The target is a ribbon-helix-helix protein of the CopG family from Chloroflexota.

Target sequence: MKTTTITKSIRLSPDESQELARLSEHHAQSESALMKKWIQDGIRKEKLELALQAYQQRKVDLRTGAIMAGVSFNQFIQEVEAHNIVILDDQGFLERLAMLADAFQNERLRAAVQKMMAAEQSA

Starting nanobody, numbered sequentially along the chain: QVQLVETGGGSVQAGDSLTLSCAASERTDSFLLIGWYRQVPGKEREPVAALITFLDNLNYADSVEGRFTISRDNAKNTMYLRMSSLKPEDTAVYYCAADRGTSRSKELDYWGQGTQVTVSS

A model of the two together, with the target as the first chain:
């Protein structure tokens, strides 16, 4: 038994306790092992969700998002793409978009790009 | 890595229509920009049509306005250029391109190999 672990106690409804016992039997795992696994999975999922939301809101960059999620940079990029979240390289893409606006002589697109560039600098 | 493969090029006569297809190896709904470019030997590659997906903004070169239509079908991960009323001046190698905003390069992120379109008078 590890001396560095901390015990947490929760109360389960009769239905929850019955389901836990049934799943413990199904998986051939102790109830405590299964609950610990689910807590670890839940923490992992929550950290990822918070990081994805922060990236989508442009509060963090990809590197910081990966740190928040507790995953590698490449894993975080894969999760961003899997969740259909737009990935922006603010400087590179906006510059390419500005070049496109010039090439098509589209002043409305150029104005939109300039607005996005100003917003990125002030955010 | 995303791969783009053009199909549908060929030889046609002036006034004909032709639709180019560009199949992507990854989801096209993640692209911030899709586009079609063309190149005549000895000249620089020029933009023909582009869709800025998150702005729903369509762009066409003046020379193709009203004749060409860019579109995509995300269910099939395919982008299209529908070309109508083709002219001999439209003869070129056509490239599909896409951008996902992941690079600081001045080039768009992904390019196809090109497909030849030849329009005879």
């Amino acid at each position: 038994m590890k001396t560095t672990t901390i015990t947490k106690s929760i109360r389960l409804s009769p239905d929850e306790s019955q389901e836990l016992a049934r799943l413990s039997e199904h998986h051939a795992q102790s109830e405590s092992a299964l609950m610990k696994k689910w807590i670890q999975d839940g923490i992992r999922k929550e950290k990822l969700e918070l990081a994805l939301q922060a990236y989508q809101q442009r509060k963090v960059d990809l590197r910081t998002g990966a740190i928040m999620a507790g995953v590698s940079f490449n894993q975080f990029i894969q999760e961003v793409e899997a969740h259909n979240i737009v990935i922006l390289d603010d400087q590179g893409f906006l510059e390419r978009l500005a070049m496109l606006a010039d090439a098509f002589q589209n002043e409305r697109l150029r104005a939109a790009v300039q607005k996005m560039m100003a917003a990125e600098q002030s955010a | 890595q995303v791969q783009l493969v053009e199909t549908g090029g060929g030889s046609v006569q002036a006034g004909d229509s032709l639709t180019l297809s560009c199949a992507a190896s990854e989801r096209t709904d993640s692209f911030l920009l899709i586009g079609w470019y063309r190149q005549v030997p000895g000249k620089e590659r020029e933009p023909v049509a582009a869709l800025i997906t998150f702005l729903d903004n369509l762009n066409y070169a003046d020379s193709v306005e009203g004749r060409f239509t860019i579109s995509r079908d995300n269910a099939k991960n395919t982008m299209y250029l529908r070309m109508s009323s083709l002219k001999p001046e439209d003869t070129a190698v056509y490239y599909c391109a896409a951008d996902r905003g992941t690079s600081r390069s001045k080039e768009l992120d992904y390019w196809g190999q090109g497909t030849q379109v030849t329009v005879s008078s």

All structures and binding effects described here are computer predictions, not measurements.

The first variant combines Ile52Arg in CDR2 with Glu107Asp in CDR3. Ile52 packs against target Leu97 and Leu109, while Glu107 only grazes target Arg96. Predicted binding is reduced, and the model cannot place the variant reliably. A charged side chain between two leucines is the likelier cause, although the changes are not tested separately. The starting design remains the reference, the best design so far, on which each new variant is built.

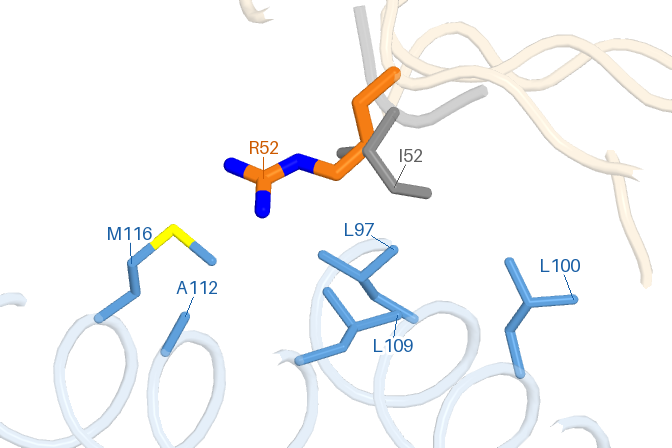
Ile52Arg near target Leu97, Leu100 and Leu109, with the old side chain in gray, the new one in orange and target residues in blue. The close-ups each come from a single predicted structure, whose polar contacts are dashed; the text goes by what most predictions agree on, which may be fewer bonds.

Asp99Glu and Leu108Lys both alter CDR3. Asp99 lies against target Phe93 and forms a salt bridge with target Arg96, which Leu108 also contacts. Predicted binding is essentially unchanged, and neither change is kept. Glu99 preserves the salt bridge, whereas Lys108 makes no lasting contact. Two backbone hydrogen bonds to Arg96 disappear and binder Phe54 reaches target Leu88, so gains and losses may roughly cancel.

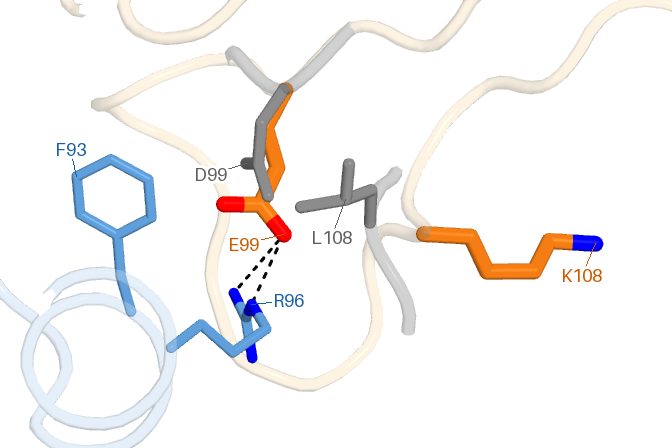
Asp99Glu and Leu108Lys with target Phe93 and Arg96.

Leu32Trp in CDR1 is paired with Leu108Ile. Leu32 rests on target Phe93, and Leu108 on target Arg96. Predicted affinity increases greatly, and this variant becomes the reference. The nanobody shifts, and Trp32 packs against target Phe73, Asn74, Phe93, Arg96, Leu97 and Leu100. The backbone of binder Asp29 and Phe31 now hydrogen-bonds to Asn74, while Ile108 hardly meets the target. The broad indole ring probably supplies most of the gain by filling a largely hydrophobic site that leucine only partly covers.

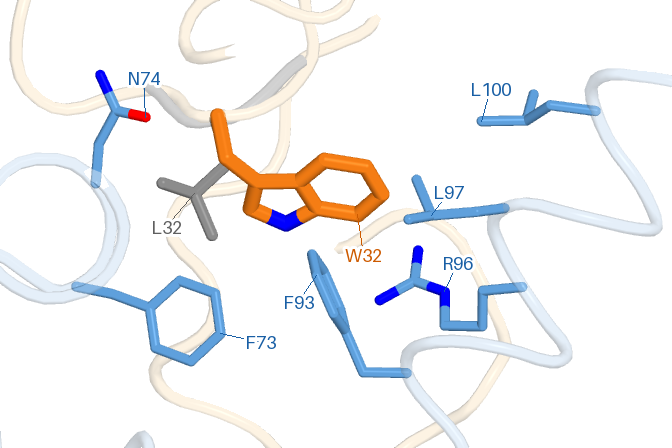
Leu32Trp among target Phe73, Asn74, Phe93, Arg96, Leu97 and Leu100.

The next variant carries Phe31Trp, Asn59Asp and Gly101Asp. Phe31 bonds to target Asn74 through its backbone, Asn59 in CDR2 packs against target Phe104 and hydrogen-bonds to target Asn106, and Gly101 in CDR3 brushes target Arg63 and Phe73. The combination is computed to be strongly unfavorable and is dropped. No dependable structure emerges. Aspartate lacks the side-chain hydrogen-bond donor of asparagine, and both new carboxylates could lie near aromatic rings, but no single change can be blamed.

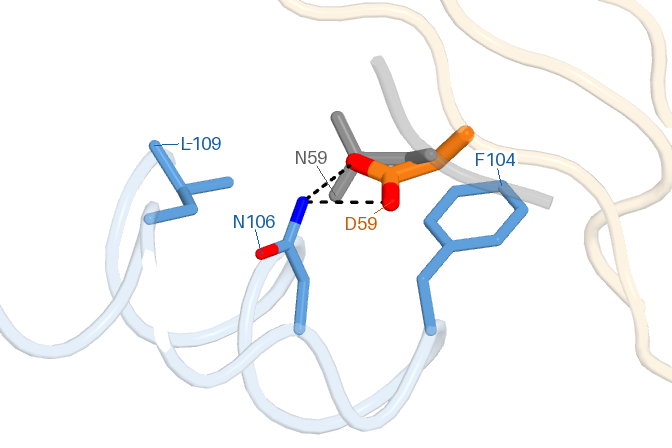
Asn59Asp beside target Phe104, Asn106 and Leu109.

Leu33Tyr enlarges a CDR1 residue that contacts target Leu100, and Gly101Val adds a branched side chain at the edge of target Arg63 and Phe73. Predicted affinity decreases sharply, so the reference stands. Tyr33 still meets Leu100, but the nanobody moves, leaving Val101 loosely beside target Ile85, Val86 and Ile87. Binder Trp32 loses Phe73, and the CDR1 backbone bonds to target Asn74 break. The added bulk may push the loops out of register.

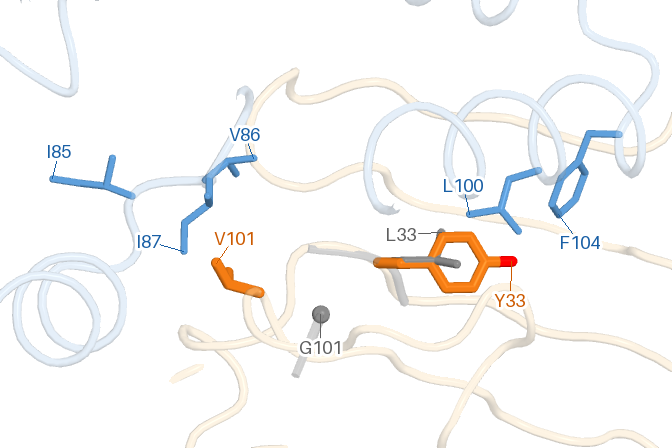
Gly101Val and Leu33Tyr with target Ile85, Val86, Ile87, Leu100 and Phe104.

Leu33Asn, Arg100Gln and Gly101Asn introduce amides at these two positions and one neighbor. In the reference, Leu33 touches target Leu100, while binder Arg100 and Gly101 lie at the fringe of target Phe73. Predicted binding is about the same, and the variant is not retained. Asn33 keeps the Leu100 contact and Gln100 hydrogen-bonds to target Arg63, perhaps offsetting the loss of the CDR1 bonds to target Asn74. Position 33 apparently tolerates a polar residue of similar size, and position 101 need not be glycine in this setting.

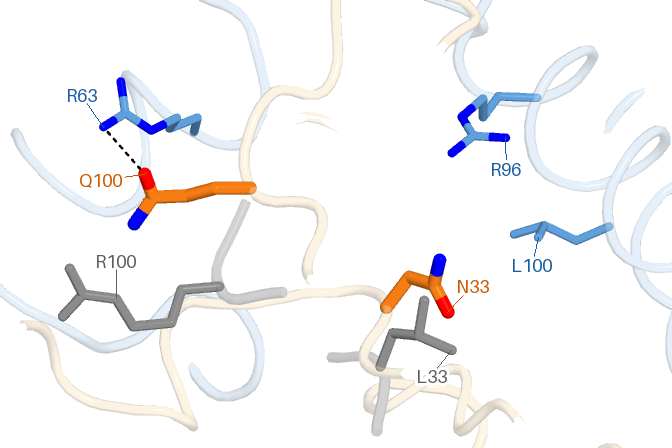
Leu33Asn and Arg100Gln with target Arg63, Arg96 and Leu100.

Leu55Val and Asn57Asp in CDR2 come with Ser103His in CDR3. Leu55 packs against target Met116, Asn57 against target Leu109, and Ser103 skims target Arg63. This set is predicted to diminish binding and is discarded. Val55 contacts target Arg108 and Leu109, but neither Asp57 nor His103 holds a contact. Binder Ile52 loses target Leu97, and the CDR1 bonds to target Asn74 are again absent. These losses seem to outweigh the extra packing gained by binder Phe54.

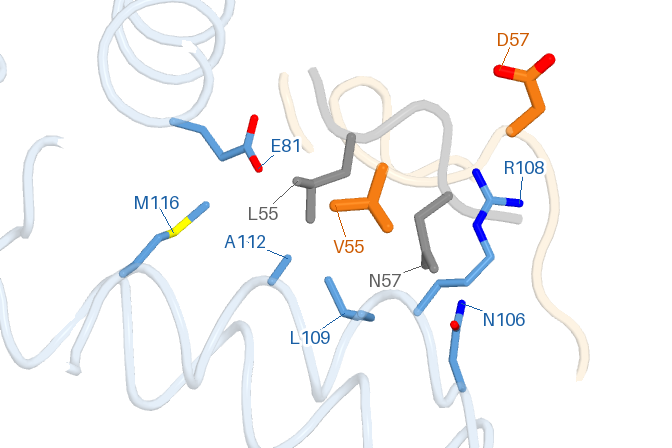
Leu55Val and Asn57Asp near target Arg108, Leu109 and Met116.

Phe31Leu and Asp56Lys alter a CDR1 residue whose backbone bonds to target Asn74 and a CDR2 residue just within reach of target Arg108. Predicted affinity holds level, and the reference stays. Leu31 makes the same bond, and Lys56 has no stable partner. A backbone interaction can survive replacement of the side chain, and neither of these side chains appears to contribute much.

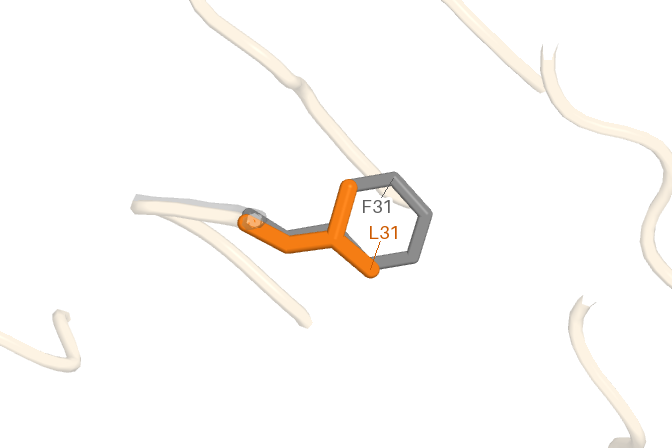
Phe31Leu, with no target residue close enough to be drawn.

Ser30Asn in CDR1 accompanies Ser105Asn and Lys106Tyr in CDR3. Ser30 lightly touches target Ser72 and Asn74. Ser105 and Lys106 both make backbone hydrogen bonds with target Arg96, and Lys106 also forms a salt bridge with target Glu95. Predicted binding is improved, and all three changes are carried forward. Tyr106 keeps the backbone bond, packs against target Arg63, Phe73, Gln91, Gly92, Phe93 and Arg96, and hydrogen-bonds to the backbone of target Asp90. Both asparagines remain peripheral, so the ring is the probable source of the gain. Its packing seems to be worth more than the salt bridges given up, including that of binder Asp99 with Arg96.

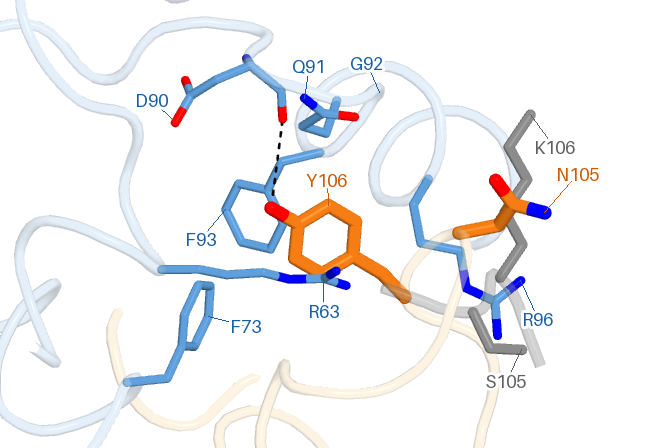
Lys106Tyr and Ser105Asn with target Arg63, Phe73, Asp90, Gln91, Gly92, Phe93 and Arg96.

Trp32Arg is tried with Arg100Val. Trp32 occupies the site lined by target Phe73, Phe93, Leu97 and Leu100, whereas binder Arg100 makes only glancing contact with Phe73. Predicted binding is severely reduced, and the pair is rejected. The model finds no convincing arrangement. Arginine is long enough to reach into the site, but it would probably bury a charge where the indole offers a broad nonpolar face.

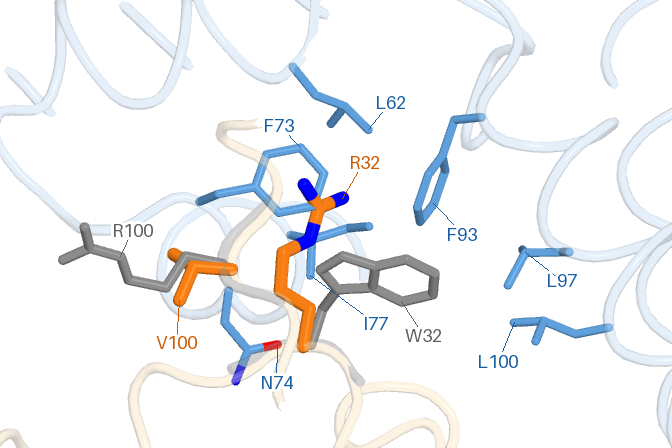
Trp32Arg and Arg100Val near target Phe73, Phe93, Leu97 and Leu100.

Leu55Phe, Glu107Tyr and Ile108Gln replace a residue resting on target Met116 and two CDR3 residues on the margin of target Arg96. Together they are computed to be highly unfavorable, and none is kept. The binding geometry becomes uncertain, and the modest contacts of the old residues do not explain so large an effect.

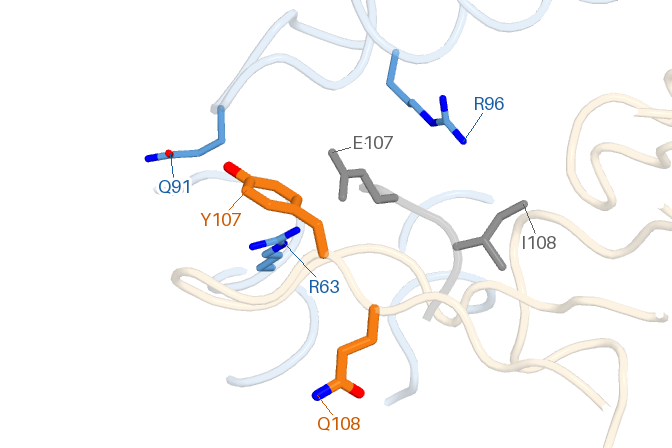
Glu107Tyr and Ile108Gln near target Arg63, Gln91 and Arg96.

Asn59Gly removes the side chain that meets target Phe104 and Asn106, while Gly101Leu adds one where the binder backbone now hydrogen-bonds to target Arg63. Predicted affinity falls steeply, leaving the reference in place. Without a reliable structure, two explanations remain open. Glycine gives up the packing and polar contact of Asn59, and leucine may crowd the CDR3 loop, as valine may have done, although asparagine was tolerated there earlier.

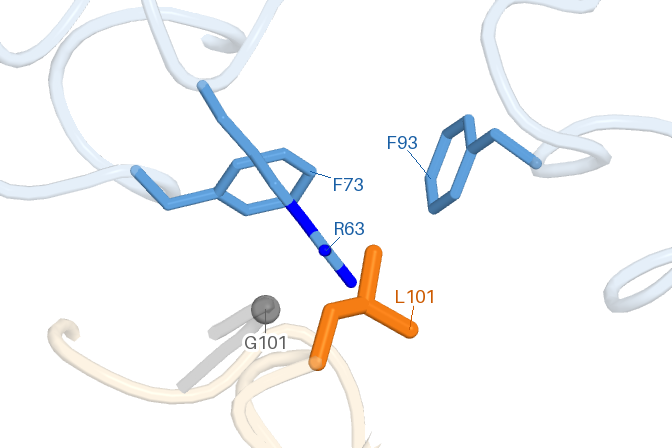
Gly101Leu near target Arg63, Phe73 and Phe93.

Phe54Trp and Asn57Ser both lie in CDR2. Phe54 packs against target Ile77, Glu81, Ile87 and Phe93, and Asn57 against target Leu109. The pair is predicted to boost binding and becomes the new reference. Trp54 retains the contacts of phenylalanine and extends to target Asn74 and Met116, while Ser57 only brushes target Asn106 and Leu109. The larger ring probably covers this mostly nonpolar patch more completely, though a contribution from serine cannot be excluded.

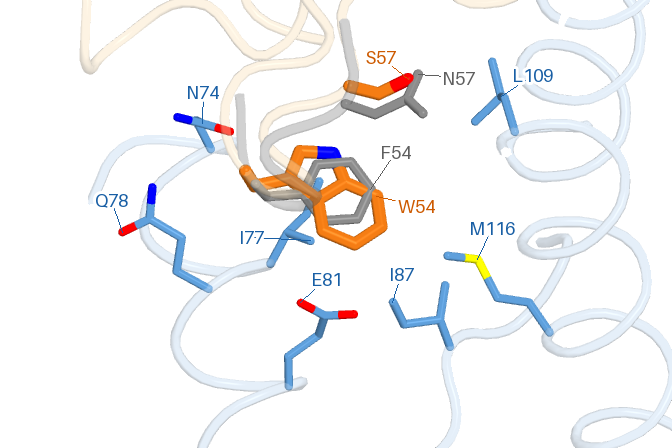
Phe54Trp and Asn57Ser with target Asn74, Ile77, Glu81, Ile87, Leu109 and Met116.

Phe31Leu returns, this time with Trp54Leu. Phe31 now barely reaches target Asn74, whereas Trp54 spans the patch around target Ile77, Ile87 and Met116. Predicted affinity decreases markedly, and the variant is set aside. Leu54 contacts only target Ile77, Gln78 and Phe93. Since Phe31Leu was part of a neutral variant before, the loss most likely comes from position 54, where hydrophobicity without a large ring seems insufficient.

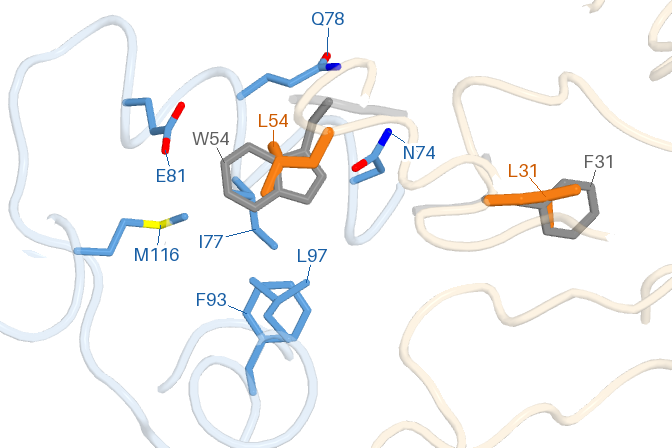
Trp54Leu and Phe31Leu with target Asn74, Ile77, Gln78, Phe93 and Met116.

Ile52Tyr is combined with Tyr106Phe. Ile52 sits among target Leu97, Leu100 and Leu109, and Tyr106 lies against target Arg63, Phe73 and the stretch from Gln91 to Arg96. The pair is predicted to diminish binding greatly and is not adopted. No trustworthy complex is obtained. Tyrosine may be too bulky for the leucine cluster, and phenylalanine lacks the hydroxyl that could reach the target backbone, but the result does not show that this hydroxyl is required.

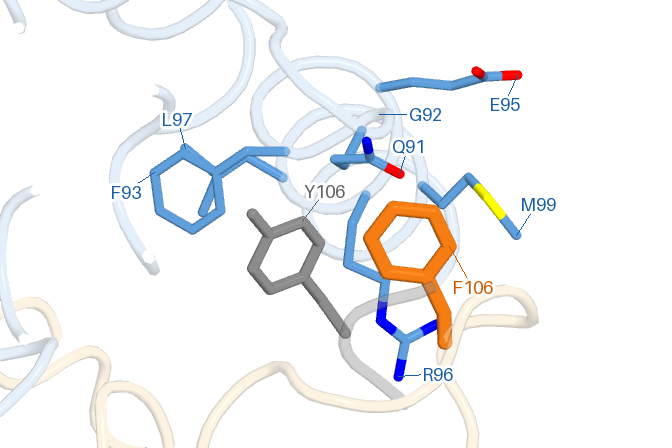
Tyr106Phe near target Gln91, Gly92, Phe93 and Arg96.

Trp32Gln, Ile52Met and Asn59Leu alter the binder's contacts with target Phe73 and Phe93, with the leucine cluster, and with target Phe104 and Asn106, respectively. Predicted binding is drastically reduced, so the reference is kept. The model again fails to settle on a structure. Glutamine cannot match the surface of an indole, methionine is more flexible than isoleucine, and leucine has no side-chain hydrogen bond to offer. Any of these could contribute.

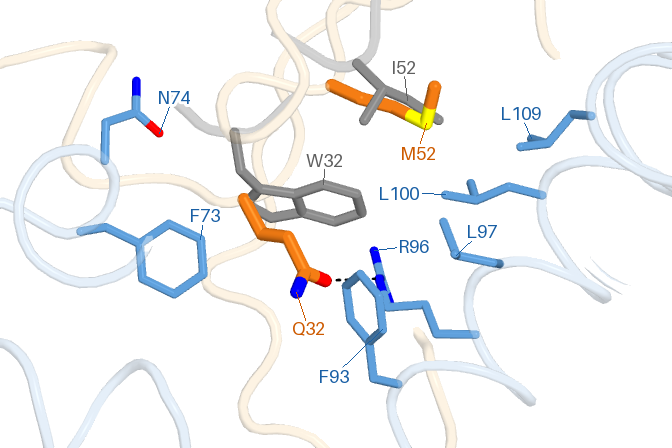
Trp32Gln and Ile52Met with target Phe73, Phe93, Leu97, Leu100 and Leu109.

Leu58Pro changes a CDR2 residue whose backbone hydrogen-bonds to target Asn106, and Tyr106Arg replaces the binder ring lying against target Phe73 and Phe93. Predicted affinity drops substantially, and both changes are discarded. Pro58, which has no backbone NH, loses contact with the target. Arg106 forms a salt bridge with target Glu95, as the original lysine did, but gives up the broad packing of tyrosine. The ion pair again appears to be a poor substitute for the ring, although proline may share responsibility.

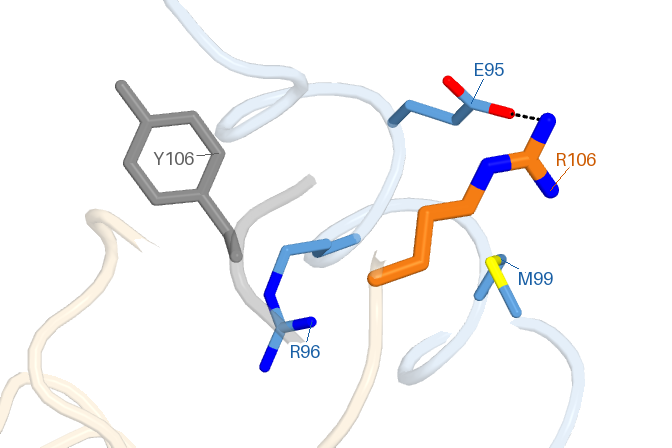
Tyr106Arg with target Glu95, Arg96 and Met99.

Ile52Leu and Arg100Lys are both chemically conservative. Ile52 contacts target Leu97, Leu100 and Leu109, while binder Arg100 scarcely touches target Phe73. The variant is computed to be strongly unfavorable and is not kept. Lys100 remains marginal, but Leu52 holds only Leu109, and the nearby binder Trp54 loses target Asn74 and Met116. Leucine has the same volume as isoleucine but branches farther from the backbone, which suggests that shape matters at this position.

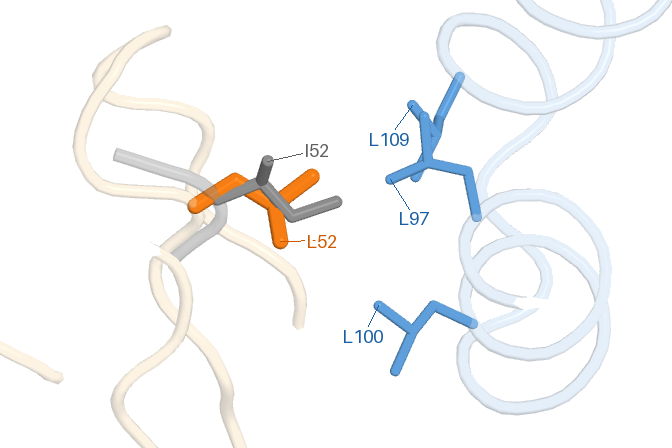
Ile52Leu with target Leu97, Leu100 and Leu109.

The best design overall carries Ser30Asn, Leu32Trp, Phe54Trp, Asn57Ser, Ser105Asn, Lys106Tyr and Leu108Ile. Its predicted binding is greatly improved over the start, and its interface is modelled with confidence.

Final sequence: QVQLVETGGGSVQAGDSLTLSCAASERTDNFWLIGWYRQVPGKEREPVAALITWLDSLNYADSVEGRFTISRDNAKNTMYLRMSSLKPEDTAVYYCAADRGTSRNYEIDYWGQGTQVTVSS

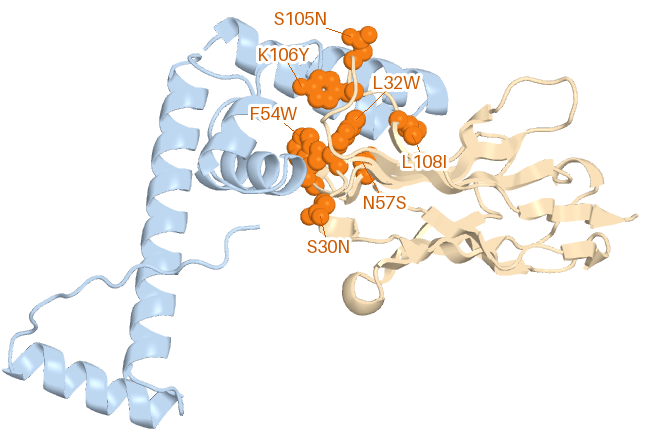
The whole final complex, with the target in pale blue, the binder in pale orange and side chains that differ from the start as orange spheres.

For this target, the predictions favor three large aromatic side chains on the binder, gathered around target Phe93. Trp32 fills the site formed with target Phe73, Leu97 and Leu100, Trp54 covers target Ile77, Ile87 and Met116, and Tyr106 lies against target Arg63, Gly92 and Arg96. They also favor isoleucine at binder position 52 for the leucine cluster, and asparagine at 59 for target Phe104 and Asn106. Every variant altering either residue has lower predicted affinity, though always with other changes present. Backbone hydrogen bonds to target Arg63, Asn74, Arg96 and Asn106 complete the interface.

The predictions argue against smaller or charged replacements for the three rings, against trading aromatic packing for a salt bridge to target Glu95, and more tentatively against tyrosine at binder position 33, proline at 58, and branched hydrophobic or acidic residues at 101. Binder positions 31 and 56 appear to leave some room for variation.